# Designing a nanobody against a MIP18 family-like protein

The target is a MIP18 family-like domain-containing protein from Chloroflexota.

Target sequence: MKTQLKERKMDEQKVIQALSQVEHPEIGSTLVDLGMVKDIQVEGDHVSLKLVLPMLGIPPAIRDYMINSLQQAVADQGVKVQVALAEMTPQERQRFFMMEQQNWKG

Starting nanobody, numbered sequentially along the chain: QVKLEESGGGLVQAGGSLRLSCAASGRTFSEYSMGWFRQTPGKERELVAAIRLFTGSAHYADSVKGRFTISRDNAKSTVYLQMNSLKPEDTAVYYCAAREGSSPYRYWGPGTQVTVSS

Structure prediction before any mutation:
Amino acid sequence: MKTQLKERKMDEQKVIQALSQVEHPEIGSTLVDLGMVKDIQVEGDHVSLKLVLPMLGIPPAIRDYMINSLQQAVADQGVKVQVALAEMTPQERQRFFMMEQQNWKG
Amino acid sequence: QVKLEESGGGLVQAGGSLRLSCAASGRTFSEYSMGWFRQTPGKERELVAAIRLFTGSAHYADSVKGRFTISRDNAKSTVYLQMNSLKPEDTAVYYCAAREGSSPYRYWGPGTQVTVSS
Repeated sequence: MKTQLKERKMDEQKVIQALSQVEHPEIGSTLVDLGMVKDIQVEGDHVSLKLVLPMLGIPPAIRDYMINSLQQAVADQGVKVQVALAEMTPQERQRFFMMEQQNWKG
Repeated sequence: QVKLEESGGGLVQAGGSLRLSCAASGRTFSEYSMGWFRQTPGKERELVAAIRLFTGSAHYADSVKGRFTISRDNAKSTVYLQMNSLKPEDTAVYYCAAREGSSPYRYWGPGTQVTVSS
């Protein structure tokens, strides 16, 4: 019982760690550190999460790139990612823009 | 791939203004982050301004903050540089550049000359 629960938590931690390493395509930081990935729920071979955006109207190409990056990050673990979109709170957005300026890539 | 062409350069008196345009052609302008660079003879190109695809946030070199404004119009596949309060030290060839994500700027226009007379 405890050994199987510990192994399940280890598998969940590996999925969460892989998702936490996904970098933003334009900002020198990870999506998690930017506050853009929340509510990761691992259930068997599925993961649900929220992709939290600083504003509505984010260009579809970059949104889709980020969703694909999250899916690819855990593809070798046989896990499928389901992404729900959400919008940042004002406080989250303020922190996001500070990090965006601090991590400008050239 | 994207192809870039600048316009709007020329000769202007110190204190004057110019607006540079960079027309993009090719696939999917909306997938590129855009920037303006400038270069004087014998020096390396320096970043003047950049605008992110994701949020439209802008970044400026310290030497142009408050005087220059970068903007983009995805419907026209065009990025602009509004240059106000021009100084002789702004004299340079200005280049429009594009990149995908965090990669180096790989796509460049041929440049447009800006000359600011004292």

All structures and changes in binding described here are computed predictions, unconfirmed by measurement.

## Variant 1

What happens when the binder's CDR3 changes arginine 99 to asparagine and glycine 101 to leucine?

The pair is predicted to be very helpful and becomes the running best. Gly101 only grazes the target, whereas Leu101 packs against its helical Ile62 and Tyr65, a natural setting for a hydrophobic side chain. Asn99, like the arginine before it, makes little contact. The pose also shifts, so neither replacement can take sole credit.

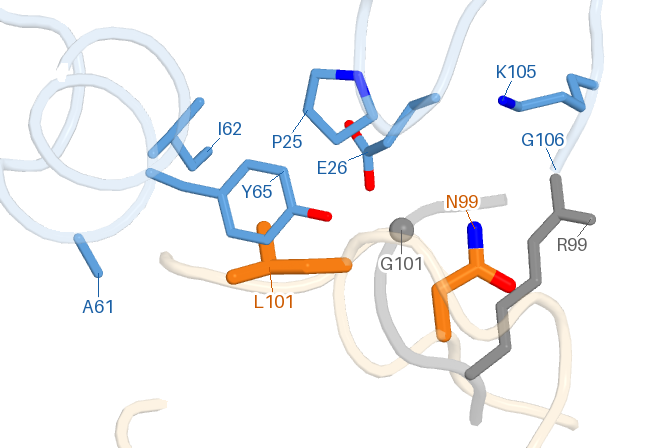
Glycine 101 to leucine and arginine 99 to asparagine (old side chains gray, new orange), with target residues including Glu26, Ile62 and Tyr65 in blue. In every panel, a dashed line is a polar contact in that particular model; the text goes by what most predictions agree on, which may be fewer bonds.

## Variant 2

How does alanine 50 to proline fare in CDR2?

It is predicted to be very harmful. Both residues rest against target Trp104, but binder Phe54 now loses target Gly57 and Pro59, while other contacts form. Proline's constrained backbone may distort the loop, though the contacts alone do not explain so large a penalty.

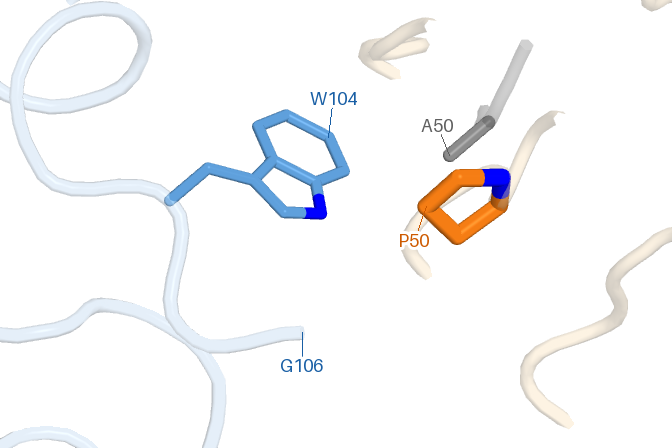
Alanine 50 to proline, with target Trp104 and Gly106.

## Variant 3

What comes of serine 57 to phenylalanine with alanine 58 to serine, also in CDR2?

The prediction is strongly harmful, and no reliable binding pose emerges. In the running best, Ser57 hydrogen-bonds to target Glu100 and the Ala58 backbone to target Gln101. Phenylalanine adds bulk and lacks serine's hydroxyl, a plausible but unisolated cause.

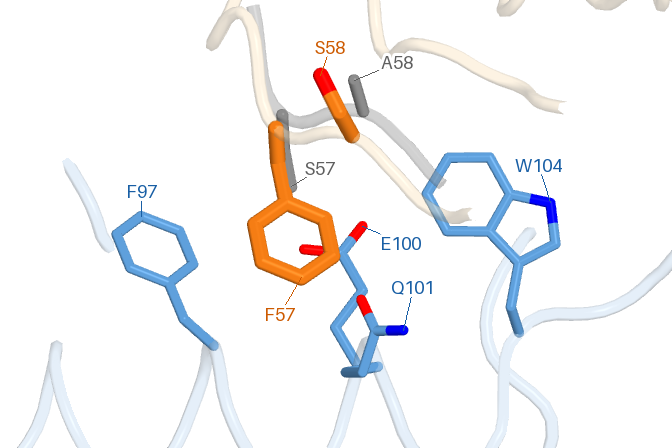
Serine 57 to phenylalanine and alanine 58 to serine, with target Phe97, Glu100, Gln101 and Trp104.

## Variant 4

What does histidine 59 to valine do in CDR2?

This replacement is predicted to be highly harmful. His59 both packs against target Trp104 and hydrogen-bonds to target Gln101. Valine keeps only the packing, and the pose shifts, suggesting that histidine's polar ring helps hold the binder in place.

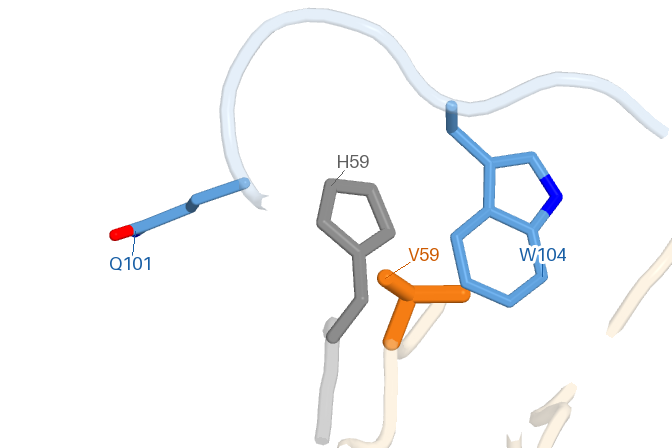
Histidine 59 to valine, with target Gln101 and Trp104.

## Variant 5

How does the binder respond to alanine 58 to tryptophan and asparagine 99 to tyrosine?

Together they are predicted to be very harmful, leaving the pose uncertain. Ala58 binds through its backbone, and Asn99 only brushes target Glu26. Either large ring might crowd the interface, but without a dependable structure that remains a guess.

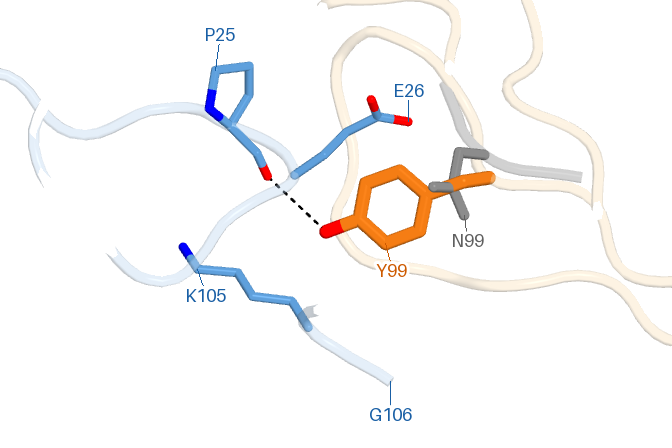
Asparagine 99 to tyrosine, with target Pro25, Glu26, Lys105 and Gly106.

## Variant 6

What follows from serine 33 to lysine in CDR1, with threonine 55 to leucine and alanine 58 to asparagine in CDR2?

The set is predicted to be harmful, though less severely. Lys33 gives up serine's hydrogen bond to target Glu26 and reaches the target's Trp104 and Lys105 backbone instead. Leu55 still touches target Met55, and Asn58 keeps the backbone bond to target Gln101. The lost Glu26 bond may matter, but it is not tested alone.

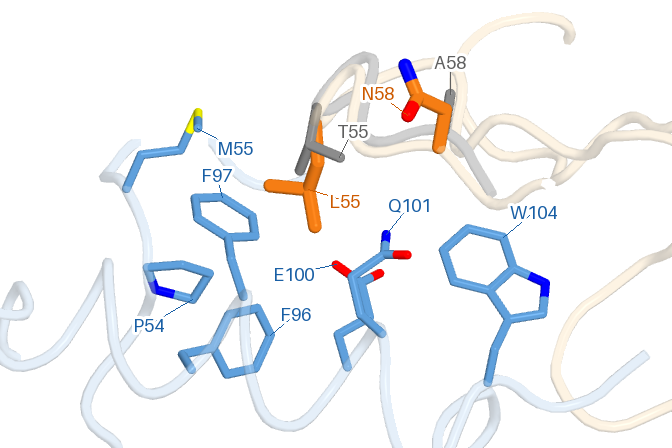
Threonine 55 to leucine and alanine 58 to asparagine, with target residues including Met55, Phe97 and Gln101.

## Variant 7

What about leucine 53 to phenylalanine and phenylalanine 54 to leucine in CDR2, plus tyrosine 105 to serine in CDR3?

A strongly harmful effect is predicted, with no trustworthy pose. Binder Leu53 has no consistent contact to lose, but Phe54 lies against target Met55, Gly57, Ile58 and Pro59, and Tyr105 holds target Gly106. Removing both of these rings may strip away too much support.

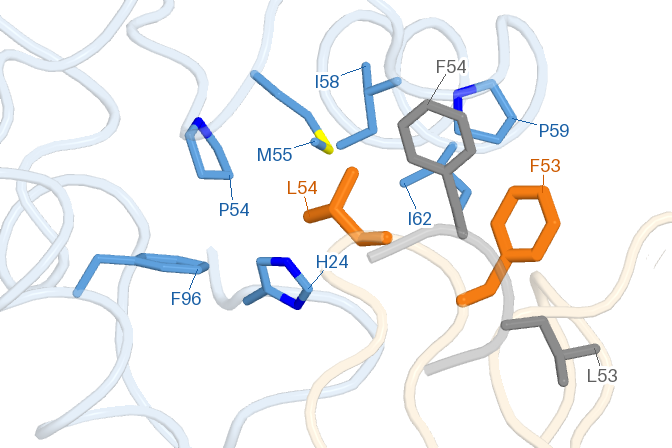
Phenylalanine 54 to leucine and leucine 53 to phenylalanine, overlaid on the earlier pose, with target residues including Met55, Ile58 and Pro59.

## Variant 8

How do serine 30 to threonine, alanine 50 to glutamine and serine 57 to aspartate work together?

They are predicted to be very harmful, and the binder cannot be placed with confidence. Ser30 in CDR1 only skims target Pro59. Glutamine may be too long for Ala50's place against target Trp104, while aspartate could repel target Glu100, Ser57's hydrogen-bond partner.

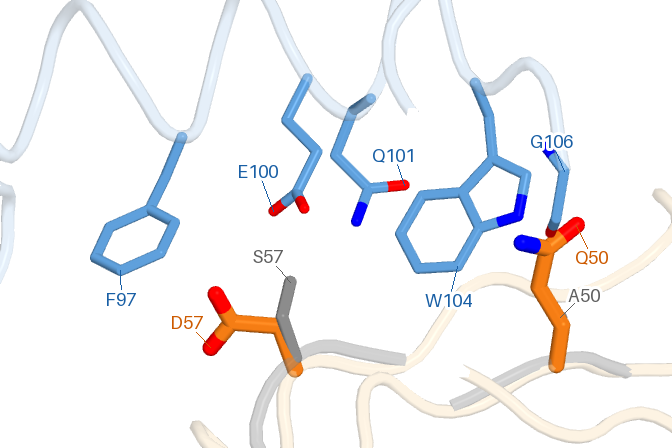
Serine 57 to aspartate and alanine 50 to glutamine, overlaid on the earlier pose, with target residues including Glu100 and Trp104.

## Variant 9

What if CDR3 takes leucine 101 to glycine, proline 104 to leucine and tyrosine 105 to histidine?

This combination is predicted to be severely harmful, again without a reliable pose. Glycine removes the side chain touching target Ile62 and Tyr65, and histidine may not reproduce tyrosine's hold on target Gly106. Binder Pro104 hardly meets the target but could help shape the loop.

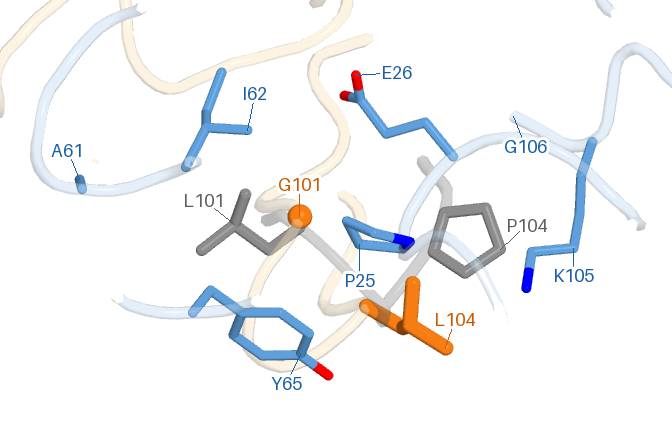
Leucine 101 to glycine and proline 104 to leucine, overlaid on the earlier pose, with target residues including Ile62, Tyr65 and Lys105.

## Variant 10

What does tyrosine 105 to proline do by itself?

The predicted effect is very harmful. Binder Tyr105 packs against target Gly106 and hydrogen-bonds to its backbone, whereas proline makes no lasting contact. Binder His59 also loses its bond to target Gln101. Tyrosine's reach and hydroxyl probably help secure this end of the target.

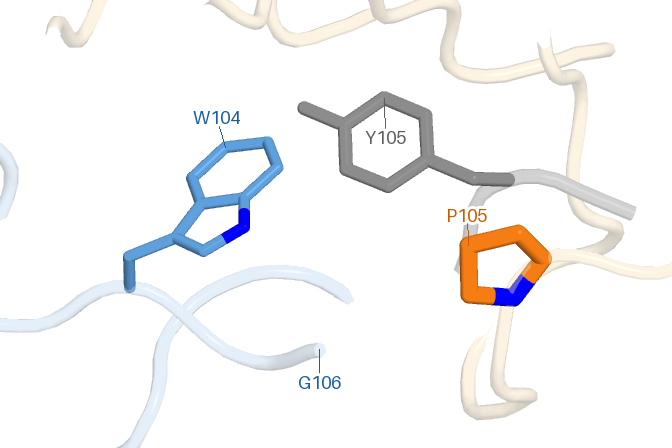
Tyrosine 105 to proline, with target Trp104 and Gly106.

## Variant 11

How do glutamate 31 to methionine, alanine 58 to methionine and leucine 101 to tyrosine fare?

These replacements are predicted to be highly harmful. In CDR1, Met31 loses glutamate's packing against target Pro59 and Ala61. Tyr101 keeps target Ile62 but not Tyr65, while Met58 preserves the backbone bond to target Gln101. The loss cannot be assigned to one replacement.

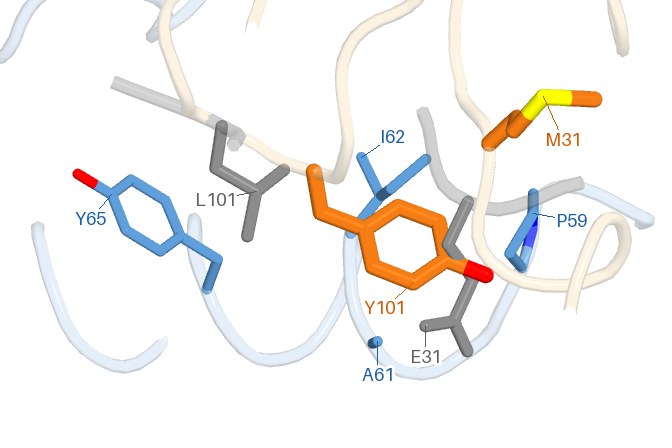
Leucine 101 to tyrosine and glutamate 31 to methionine, with target Pro59, Ala61, Ile62 and Tyr65.

## Variant 12

What happens with leucine 101 to phenylalanine alone?

It is predicted to be helpful and is carried forward as the running best. Phe101 keeps target Ile62 and Tyr65 and extends to His24, Pro25, Glu26 and Met66. A broad nonpolar ring seems to fill this space between loop and helix, outweighing losses such as binder Ser33's bond to target Glu26.

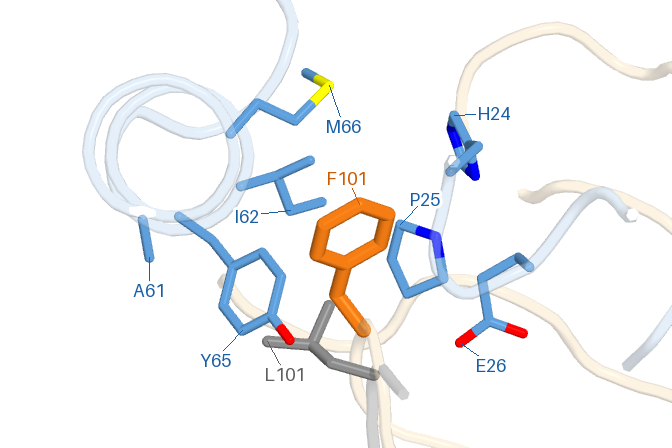
Leucine 101 to phenylalanine, with target residues including His24, Pro25, Ile62, Tyr65 and Met66.

## Variant 13

What comes of tyrosine 32 to tryptophan, phenylalanine 54 to tryptophan and phenylalanine 101 to leucine?

The trio is predicted to be helpful and becomes the running best. In CDR1, Trp32 adds target Pro25 and Tyr65 to tyrosine's contacts with Glu26 and Ile62, apparently taking over as Leu101 retreats to a light touch on Tyr65.

Where Phe54 packed only against target Pro59, Trp54 also covers the target's Leu53, Pro54, Met55, Gly57, Ile58 and Ile62, and hydrogen-bonds to the backbone of Leu56 and Gly57. Tryptophan's wide face and ring NH suit such a loop, although the gain belongs to the whole set.

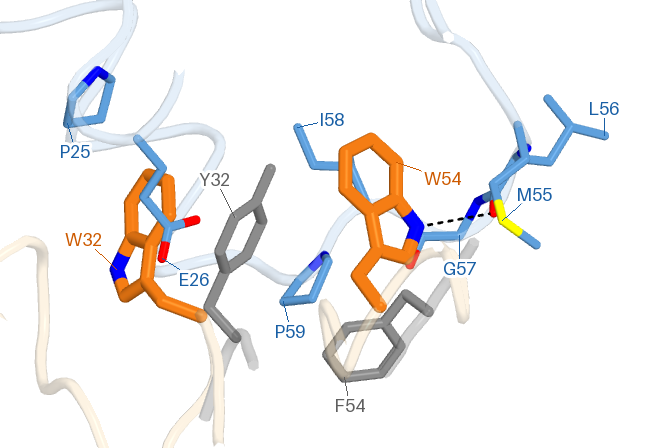
Phenylalanine 54 to tryptophan and tyrosine 32 to tryptophan, with target residues including Pro25, Glu26, Leu56, Gly57 and Pro59.

## Variant 14

How does CDR2 respond to arginine 52 to tyrosine, tryptophan 54 to phenylalanine and histidine 59 to valine?

The change is predicted to be very harmful, with no dependable pose. Tyrosine cannot form Arg52's salt bridges to target Glu26 and Glu100. The other replacements remove the groups that bond to the target's loop backbone and Gln101.

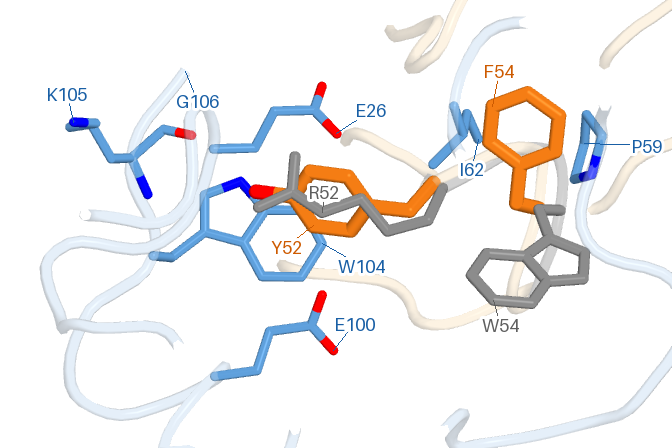
Tryptophan 54 to phenylalanine and arginine 52 to tyrosine, overlaid on the earlier pose, with target residues including Glu26, Pro59 and Glu100.

## Variant 15

What about just arginine 52 to tyrosine and tryptophan 54 to phenylalanine?

This pair, too, is predicted to be very harmful, and the pose stays uncertain. Keeping binder His59 evidently cannot offset losing both the arginine's charge and the tryptophan's broad contact.

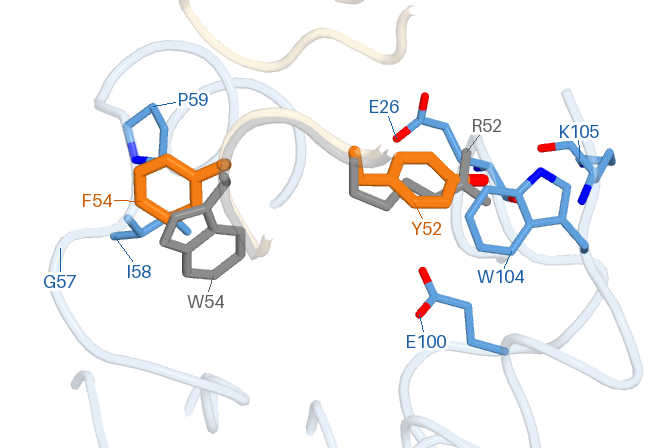
Tryptophan 54 to phenylalanine and arginine 52 to tyrosine, overlaid on the earlier pose, with target residues including Glu26, Gly57 and Glu100.

## Variant 16

And what about tryptophan 54 to phenylalanine with histidine 59 to valine?

A strongly harmful result is predicted, with a shifted pose. Phe54 covers less of the target loop and loses the backbone hydrogen bonds, Val59 loses target Gln101, and binder Trp32 slips off target Pro25 and Tyr65. Variant 14 differs only at position 52, so Arg52 appears to be what preserves a defined pose here.

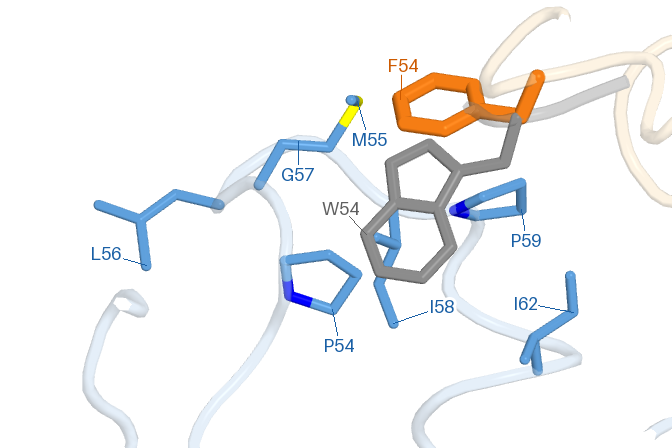
Tryptophan 54 to phenylalanine, with target residues including Met55, Leu56, Gly57, Ile58 and Pro59.

## What this target wants

Variant 13 is the best overall, predicted to bind far better than the start and with a confidently modelled interface. It carries tyrosine 32 to tryptophan, phenylalanine 54 to tryptophan, arginine 99 to asparagine and glycine 101 to leucine.

Final sequence: QVKLEESGGGLVQAGGSLRLSCAASGRTFSEWSMGWFRQTPGKERELVAAIRLWTGSAHYADSVKGRFTISRDNAKSTVYLQMNSLKPEDTAVYYCAANELSSPYRYWGPGTQVTVSS

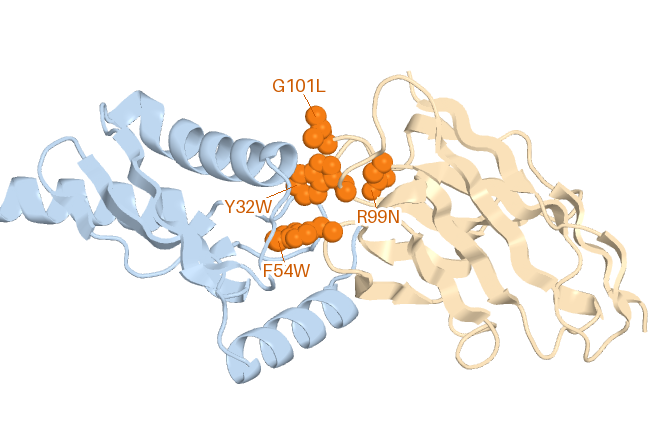
The final complex, with the target pale blue, the binder pale orange and side chains that differ from the start as orange spheres.

The predictions favor large rings at two sites. Binder Trp54 offers packing and backbone hydrogen bonds to the target loop around Gly57. The patch around target Pro25, Ile62 and Tyr65 takes either binder Phe101 or, as in the best design, Trp32 alongside Leu101.

They also favor a polar network: a positive Arg52 between target Glu26 and Glu100, small hydrogen-bonding Ser33 and Asn99 at target Glu26, and Ser57 at target Glu100. Binder His59 and Tyr105 each combine packing with a hydrogen bond.

Proline at binder position 50 or 105 and valine at 59 are disfavored individually. On weaker evidence from combined replacements, the predictions also argue against shrinking binder residue 54, removing the charge at 52, or placing a bulky or acidic side chain at 57.